Side-chain replacements in a minibinder against RNA polymerase subunit epsilon

The target is DNA-directed RNA polymerase subunit epsilon from Streptococcus sanguinis: MIYKVFYQETKERSPRREKTRALYLEIEAANELEGRIQARKLIEENTPYNIEFIELLSDKHLEYEKESGTFELTEF

The starting design is an 88-residue minibinder: GLNFDFKNMTEEEAIELVKNMEKLSENISEIMKKRLTTEEVLKFLEKNSSLKFLYPFVKGVPDSKLENAFFDIMKMIDKKLEELEKQQ

Folding the sequences together gives this model.
Amino acid sequence: MIYKVFYQETKERSPRREKTRALYLEIEAANELEGRIQARKLIEENTPYNIEFIELLSDKHLEYEKESGTFELTEF
Amino acid sequence: GLNFDFKNMTEEEAIELVKNMEKLSENISEIMKKRLTTEEVLKFLEKNSSLKFLYPFVKGVPDSKLENAFFDIMKMIDKKLEELEKQQ
Repeated sequence: MIYKVFYQETKERSPRREKTRALYLEIEAANELEGRIQARKLIEENTPYNIEFIELLSDKHLEYEKESGTFELTEF
Repeated sequence: GLNFDFKNMTEEEAIELVKNMEKLSENISEIMKKRLTTEEVLKFLEKNSSLKFLYPFVKGVPDSKLENAFFDIMKMIDKKLEELEKQQ
């Protein structure tokens, strides 16, 4: 499963920061919720990032992201 | 349709919510592509029972701030899921 993680590198309290970035994680898990738990844990353990939200990508949405030319899996 | 009770959510309901976050994000993206006014978005939400719960979060938002409002909604849903995950 591929999760898109939206995050910021800043510690600003405002939820409306325009500097939101995204990264992509490939996760193997028993279900979609467990995969989300693992994705959050990977980010929390390996980065100082402030997670805004995590989105599970469908195959169609993944194909769209790949066509944009910025898709790259992150590994820790 | 989706009927979420964040306070008493089961694991199966949480799995369904995770799946619906993508669908919700897709619906929001389609709305933003149409460049609708806040009033037009509110009318759309009222007609769509699966999206009607968004109405209070969009009401009163300036047209120029709609994208930020939807991002804040996604963060709110994510925070509720995180709270459930921490109870595991």

All structures and binding outcomes here are computed predictions, and none is measured in an assay.

The first mutant changes methionine 74 to valine in binder helix 4, where the methionine rests against target Phe53. This binder should bind less avidly than the starting design, which is kept. Val74 still meets Phe53, but binder Val18 loses contact with target Leu33 and Arg36. A short, branched side chain may fit less well here.

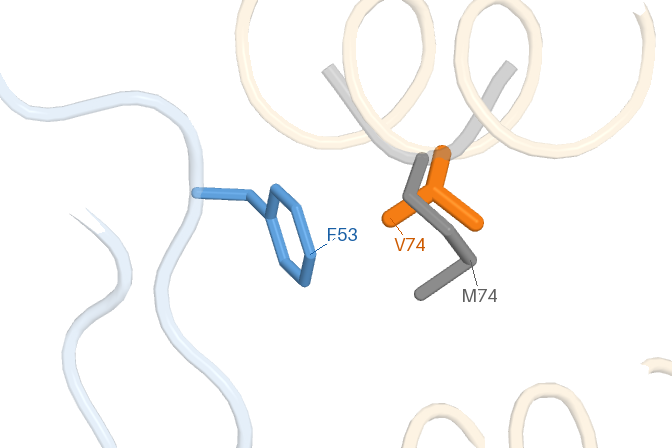
Methionine 74 to valine beside target Phe53, with the old side chain gray, the new one orange and the target's residues blue. Here and below, any dashes link polar atoms that lie close in one sampled model; the description keeps to bonds found in a majority of the models.

Asparagine 68 to aspartate alters a helix 4 residue with no lasting target contact. The variant is predicted to bind better and becomes the best design so far. Asp68 forms a salt bridge with target Arg17, as does the binder's neighboring Glu67. The added negative charge probably helps hold the arginine against the helix.

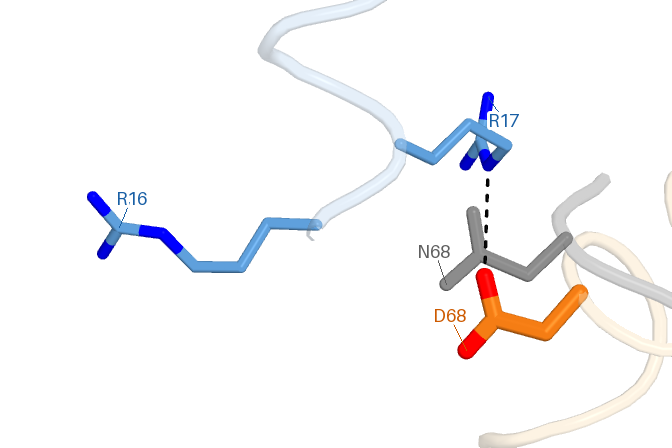
Asparagine 68 to aspartate, with target Arg16 and Arg17.

The next mutant combines glutamate 22 to serine, in helix 1, with methionine 74 to lysine. Glu22 touches target Leu57 and hydrogen-bonds to Ser58 and His61, while Met74 lies on target Phe53. Together the replacements improve the predicted affinity, and both are carried forward. Ser22 hydrogen-bonds to the target backbone at Leu56 and Ser58, and binder Glu26 gains contacts nearby. Lys74 keeps the Phe53 contact and adds a salt bridge to target Glu55. Lysine plausibly suits a ring beside an acid, having a long hydrocarbon stem and a positive tip, but either replacement could account for the gain.

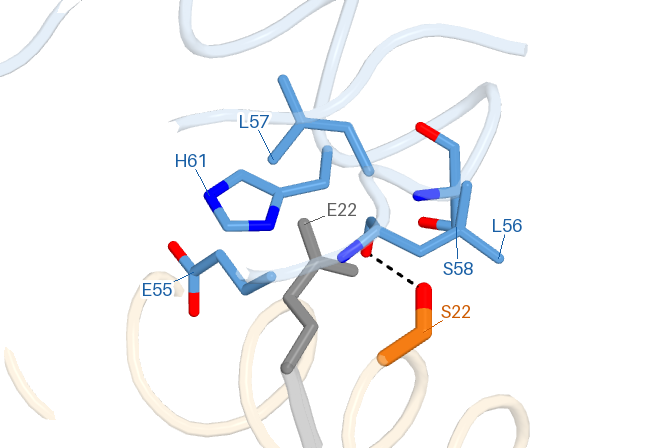
Glutamate 22 to serine, with target Leu56, Leu57, Ser58 and His61.

Lysine 33 to valine comes with lysine 75 to leucine. Lys33, in helix 1, grazes target Tyr64, and Lys75, in helix 4, lies against target Phe53 and pairs with Glu52. The predicted effect on binding is neutral, so neither is kept. Val33 makes no steady contact, while Leu75 retains the packing without the salt bridge. That charge seems dispensable, although a new bridge from binder Asp72 to target Arg13 may compensate.

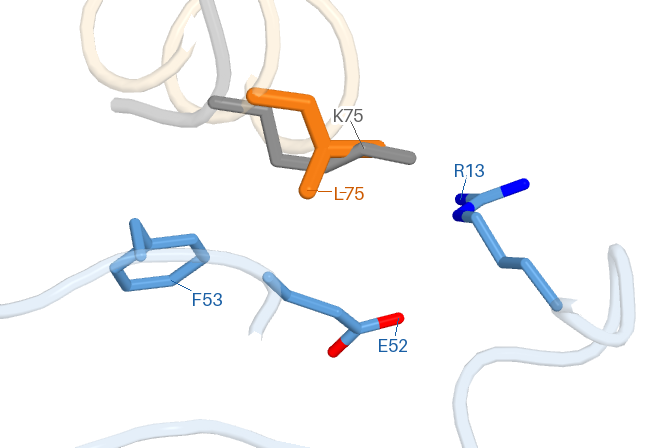
Lysine 75 to leucine, with target Arg13, Glu52 and Phe53.

Further along helix 4, leucine 81 to tryptophan is paired with glutamate 82 to tyrosine. Leu81 touches target Arg36, and Glu82 pairs with target Arg40 close to the like-charged Glu44. Modeling suggests that the binder retains its affinity, and the best design so far stands. Trp81 spreads over target Glu32, Leu33 and Arg36, and Tyr82 leans on Arg40. Broader packing and less repulsion may offset the lost salt bridge.

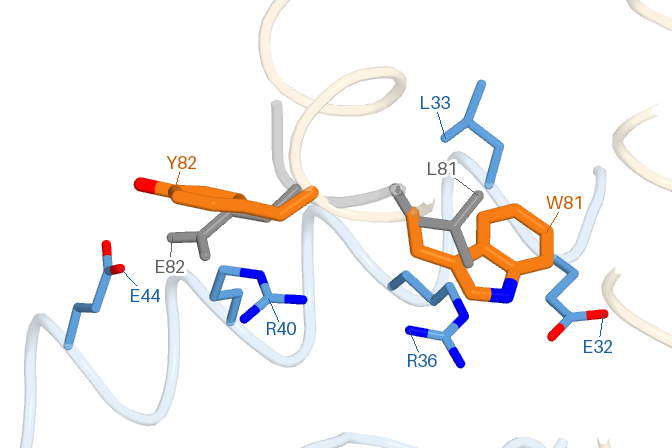
Leucine 81 to tryptophan and glutamate 82 to tyrosine, with target Glu32, Leu33, Arg36, Arg40 and Glu44.

In helix 1, alanine 14 to phenylalanine accompanies glutamate 26 to leucine. Ala14 touches target Leu33, and Glu26 hydrogen-bonds to target Ser58 while lying against Lys60 and His61. The variant should bind far less tightly than the best design so far and is discarded. Phe14 finds no stable contact, and Leu26 meets target Lys60, His61 and Tyr64 without the hydrogen bond. The ring may not fit, or leucine may suit this largely polar patch poorly.

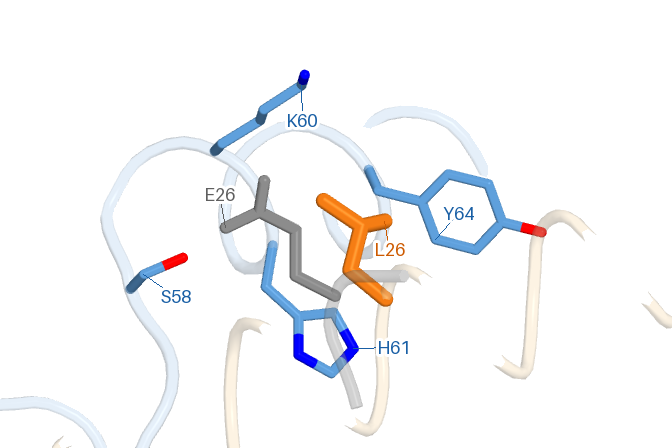
Glutamate 26 to leucine, with target Ser58, Lys60, His61 and Tyr64.

Another mutant carries lysine 75 to arginine and aspartate 78 to asparagine. Lys75 pairs with target Glu52, while Asp78, a turn along the helix, bridges target Arg36 and Arg40 and hydrogen-bonds to the Ile54 backbone. This binder should bind about as avidly as the best design so far and is not adopted. Arg75 preserves its salt bridge, and Asn78 is left with a hydrogen bond to Arg36 and contact with target Phe53. The contacts do not explain why losing the acid's bridges costs so little.

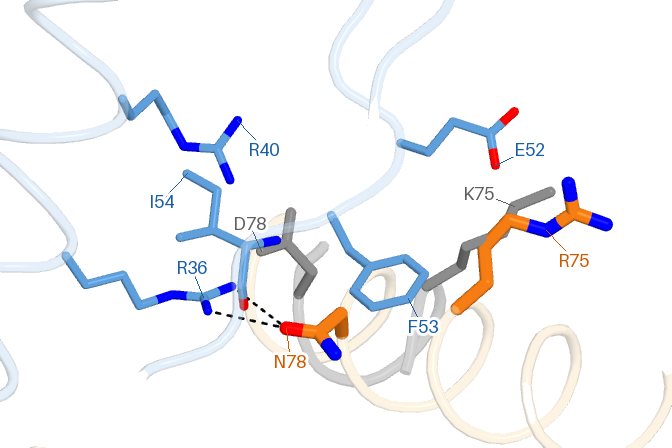
Aspartate 78 to asparagine and lysine 75 to arginine, with target Arg36, Arg40, Glu52, Phe53 and Ile54.

Lysine 75 to arginine is next combined with lysine 19 to glutamate. Lys75 touches target Glu52 and Phe53, and Lys19, in helix 1, touches target Glu32. The variant is predicted to bind worse and is dropped. Arg75 keeps its salt bridge but leaves Phe53, and Glu19 puts a negative charge near Glu32. Repulsion or lost packing could each contribute.

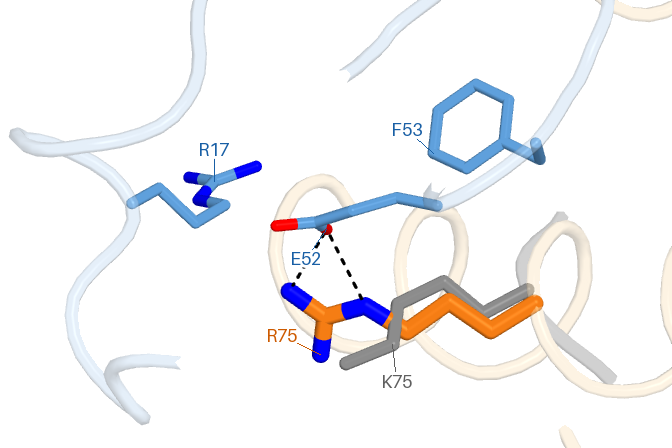
Lysine 75 to arginine, with target Arg17, Glu52 and Phe53.

Lysine 19 to histidine comes with glutamate 85 to glutamine. Lys19 meets target Glu32, while Glu85, near the end of helix 4, lies against target Leu33 and Ile37 and forms salt bridges with Arg36 and Arg40. The predicted affinity is severely compromised, and the pair is rejected. His19 has no steady partner, Gln85 loses both bridges while gaining a hydrogen bond to the Leu33 backbone, and the binder shifts on the target. The missing charge may contribute, but its effect is not isolated.

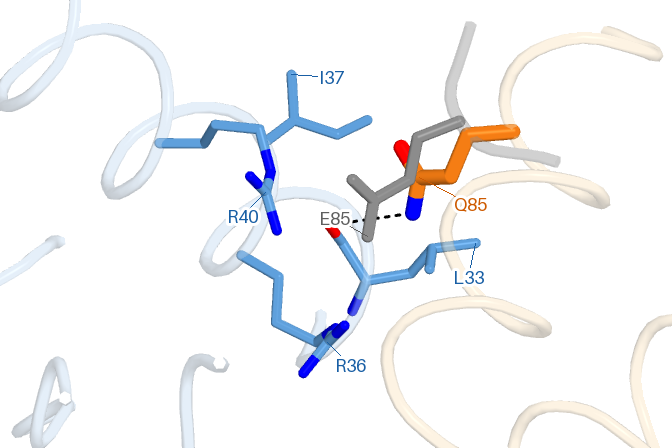
Glutamate 85 to glutamine, with target Leu33, Arg36, Ile37 and Arg40.

Glutamate 85 to threonine changes only that partner of target Arg36 and Arg40. The computed effect on binding is detrimental, so glutamate stays. Thr85 still touches target Leu33 and Ile37 but engages neither arginine, suggesting that glutamate's reach and charge help in this setting.

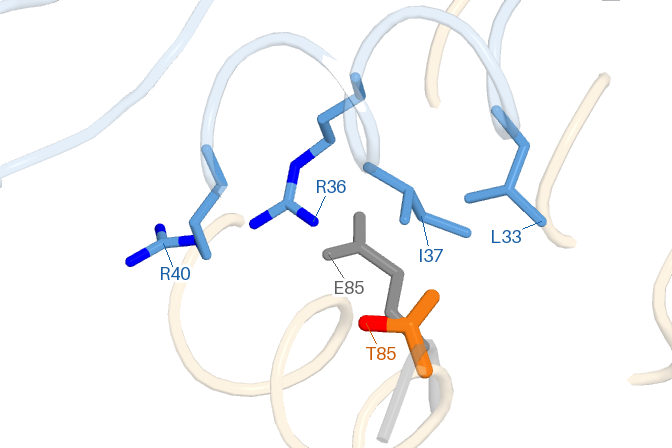
Glutamate 85 to threonine, with target Leu33, Arg36, Ile37 and Arg40.

Lysine 19 to asparagine and glutamate 85 to serine again alter the residues facing target Glu32 and the two arginines. Modeling suggests that affinity holds about level, and neither is carried forward. Asn19 only brushes Glu32, and Ser85 touches just target Ile37. The bridges from position 85 are therefore not always needed. New hydrogen bonds from binder Ser22 and Glu30 to target Glu32 and His61, respectively, may compensate.

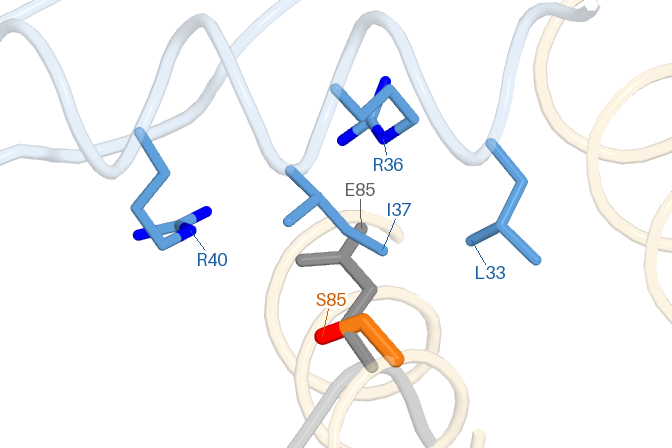
Glutamate 85 to serine, with target Leu33, Arg36, Ile37 and Arg40.

Lysine 19 to tyrosine changes the neighbor of target Glu32 on its own. The variant should bind about as well as the best design so far, which remains in place. Tyr19 hardly reaches Glu32, so the lysine's contact probably contributes little.

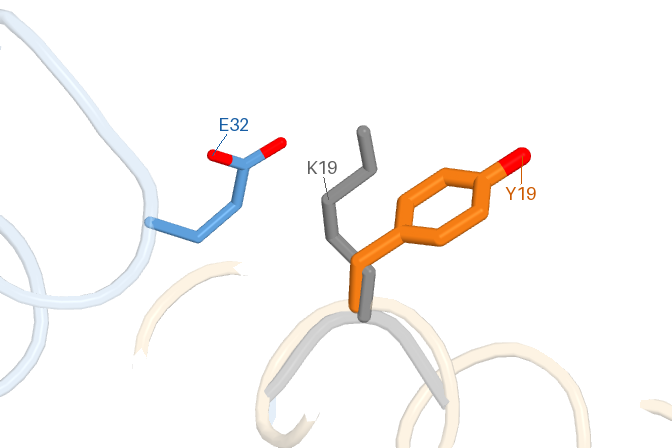
Lysine 19 to tyrosine, with target Glu32.

Isoleucine 28 to threonine is paired with lysine 74 to methionine. Ile28, in helix 1, has no regular target contact, whereas Lys74 engages target Phe53 and Glu55. This binder should be about as avid as the best design so far and is set aside. Thr28 stays clear of the target, and Met74 touches both of lysine's partners without a salt bridge. Length may matter more than charge at position 74.

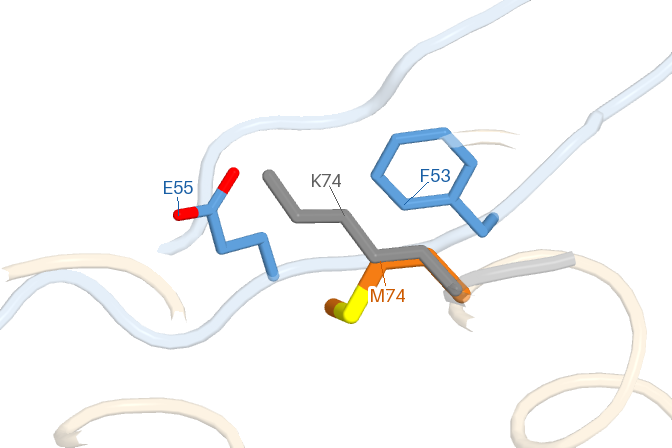
Lysine 74 to methionine, with target Phe53 and Glu55.

Alanine 14 to arginine joins lysine 19 to glutamate, at positions touching target Leu33 and Glu32, respectively. The variant is predicted to bind better and becomes the best design so far. Both new side chains only skim those partners, while binder Ser22 gains a hydrogen bond to target Glu32 and binder Glu30 gains one to target His61. These bonds also appear in mutants with no predicted gain, and Glu19 is part of an earlier unfavorable pair, so the contacts leave the improvement unexplained.

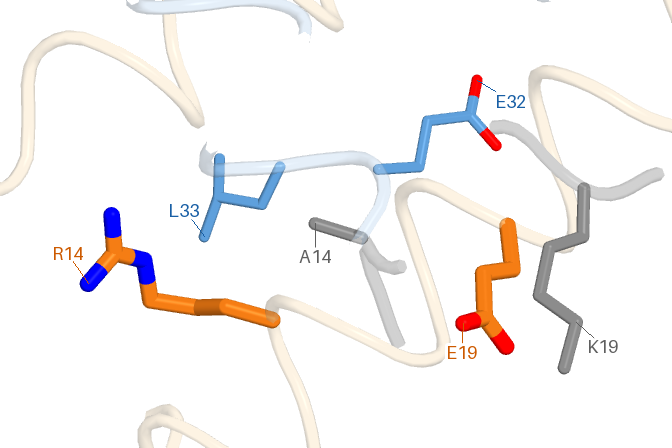
Alanine 14 to arginine and lysine 19 to glutamate, with target Glu32 and Leu33.

The next replacements are glutamate 26 to aspartate and lysine 33 to arginine. Glu26 hydrogen-bonds to target Ser58 and touches His61, and Lys33 now rests on target Tyr64. Predicted affinity is conserved, and neither is adopted. Both new residues hydrogen-bond to His61, and Arg33 still meets Tyr64. With the charges unchanged, this looks like an even exchange of polar contacts.

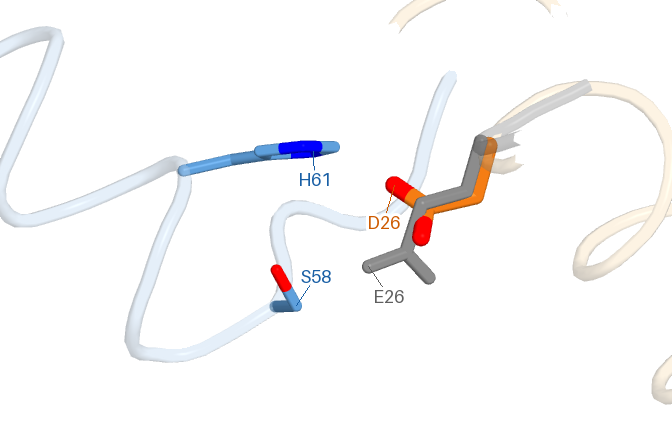
Glutamate 26 to aspartate, with target Ser58 and His61.

Glutamate 26 to aspartate also comes with methionine 21 to leucine. Glu26 faces target Ser58 and His61, while Met21, in the same helix, makes no sustained target contact. The modeled effect is neutral, leaving the best design so far unchanged. Leu21 remains off the interface, and Asp26 only grazes His61. The bond to Ser58 appears dispensable, at least when an acid remains here.

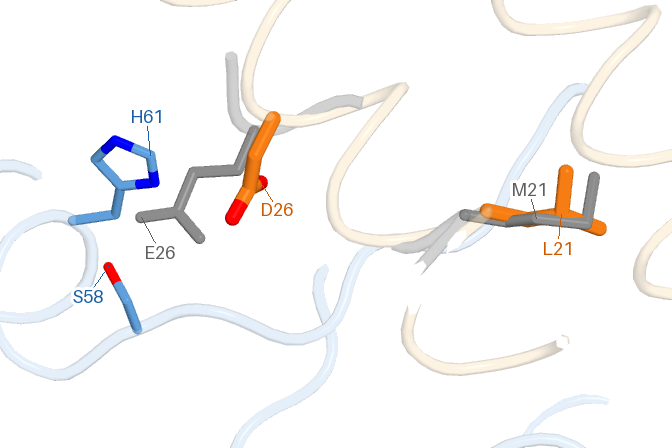
Glutamate 26 to aspartate and methionine 21 to leucine, with target Ser58 and His61.

Arginine 14 to methionine accompanies glutamate 67 to tyrosine. Arg14 brushes target Leu33, and Glu67, in helix 4, pairs with target Arg17. Modeling suggests that the binder keeps about the same affinity, and the pair is not retained. Met14 makes similarly faint contact, and Tyr67 lies against Arg17. Aromatic packing may substitute for the salt bridge while binder Asp68 still supplies a negative charge.

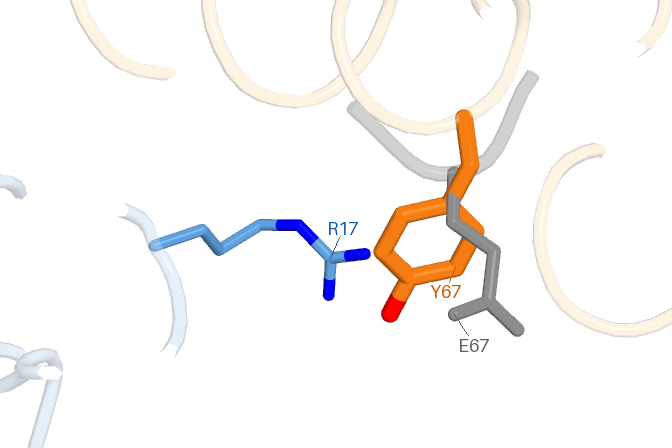
Glutamate 67 to tyrosine, with target Arg17.

Glutamate 30 to glycine is combined with lysine 74 to methionine. Glu30, in helix 1, pairs with target Lys60 and hydrogen-bonds to His61, and Lys74 engages target Phe53 and Glu55. The variant should bind less tightly than the best design so far and is dropped. Gly30 merely skims target Tyr64, and Met74 keeps only Phe53. Since Met74 is tolerated in an earlier background, glycine is the likelier cause, as it removes polar contacts and can destabilize a helix.

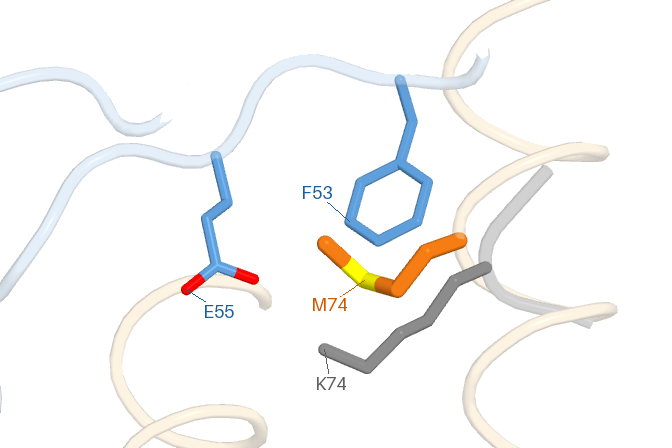
Lysine 74 to methionine, with target Phe53 and Glu55.

The best design overall carries alanine 14 to arginine, lysine 19 to glutamate, glutamate 22 to serine, asparagine 68 to aspartate and methionine 74 to lysine. Its interface is modeled with confidence, and it is predicted to bind far better than the starting design: GLNFDFKNMTEEERIELVENMSKLSENISEIMKKRLTTEEVLKFLEKNSSLKFLYPFVKGVPDSKLEDAFFDIKKMIDKKLEELEKQQ

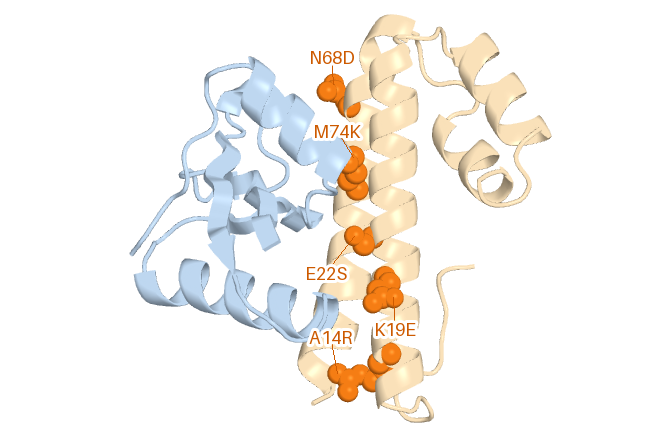
The final complex, with the target pale blue, the binder pale orange and the side chains that differ from the start as orange spheres.

The predictions favor a binder that meets this target with helices 1 and 4 and places complementary charges around its hydrophobic contacts. On helix 4, the clearest preference is for aspartate at 68, facing target Arg17. Binder Phe71, never varied, lies against target Phe6, Arg17, Thr20 and Phe53. Position 74 favors a long side chain, lysine or methionine, beside Phe53, and the tolerated mutants at 75 also keep contact with that ring. Binder Asp78 and Glu85 pair with target Arg36 and Arg40, supported by packing from positions 81 and 82, which accept aromatic residues. Glutamate is the safest choice at 85, although each of those two acids is lost without predicted cost in one double mutant.

On helix 1, binder Ile15 and Val18 provide hydrophobic cover for target Leu33. Beyond them, the favored designs have a small polar serine at 22 and acids at 26 and 30, facing target Ser58, Lys60 and His61. Binder Arg14 and Glu19 are favored as a pair, without a clear structural reason. The predictions argue against valine at 74 and threonine at 85. Less certainly, because each comes with a second replacement, they also discourage phenylalanine at 14, histidine at 19, leucine at 26, glycine at 30 and glutamine at 85, as well as glutamate at 19 combined with arginine at 75.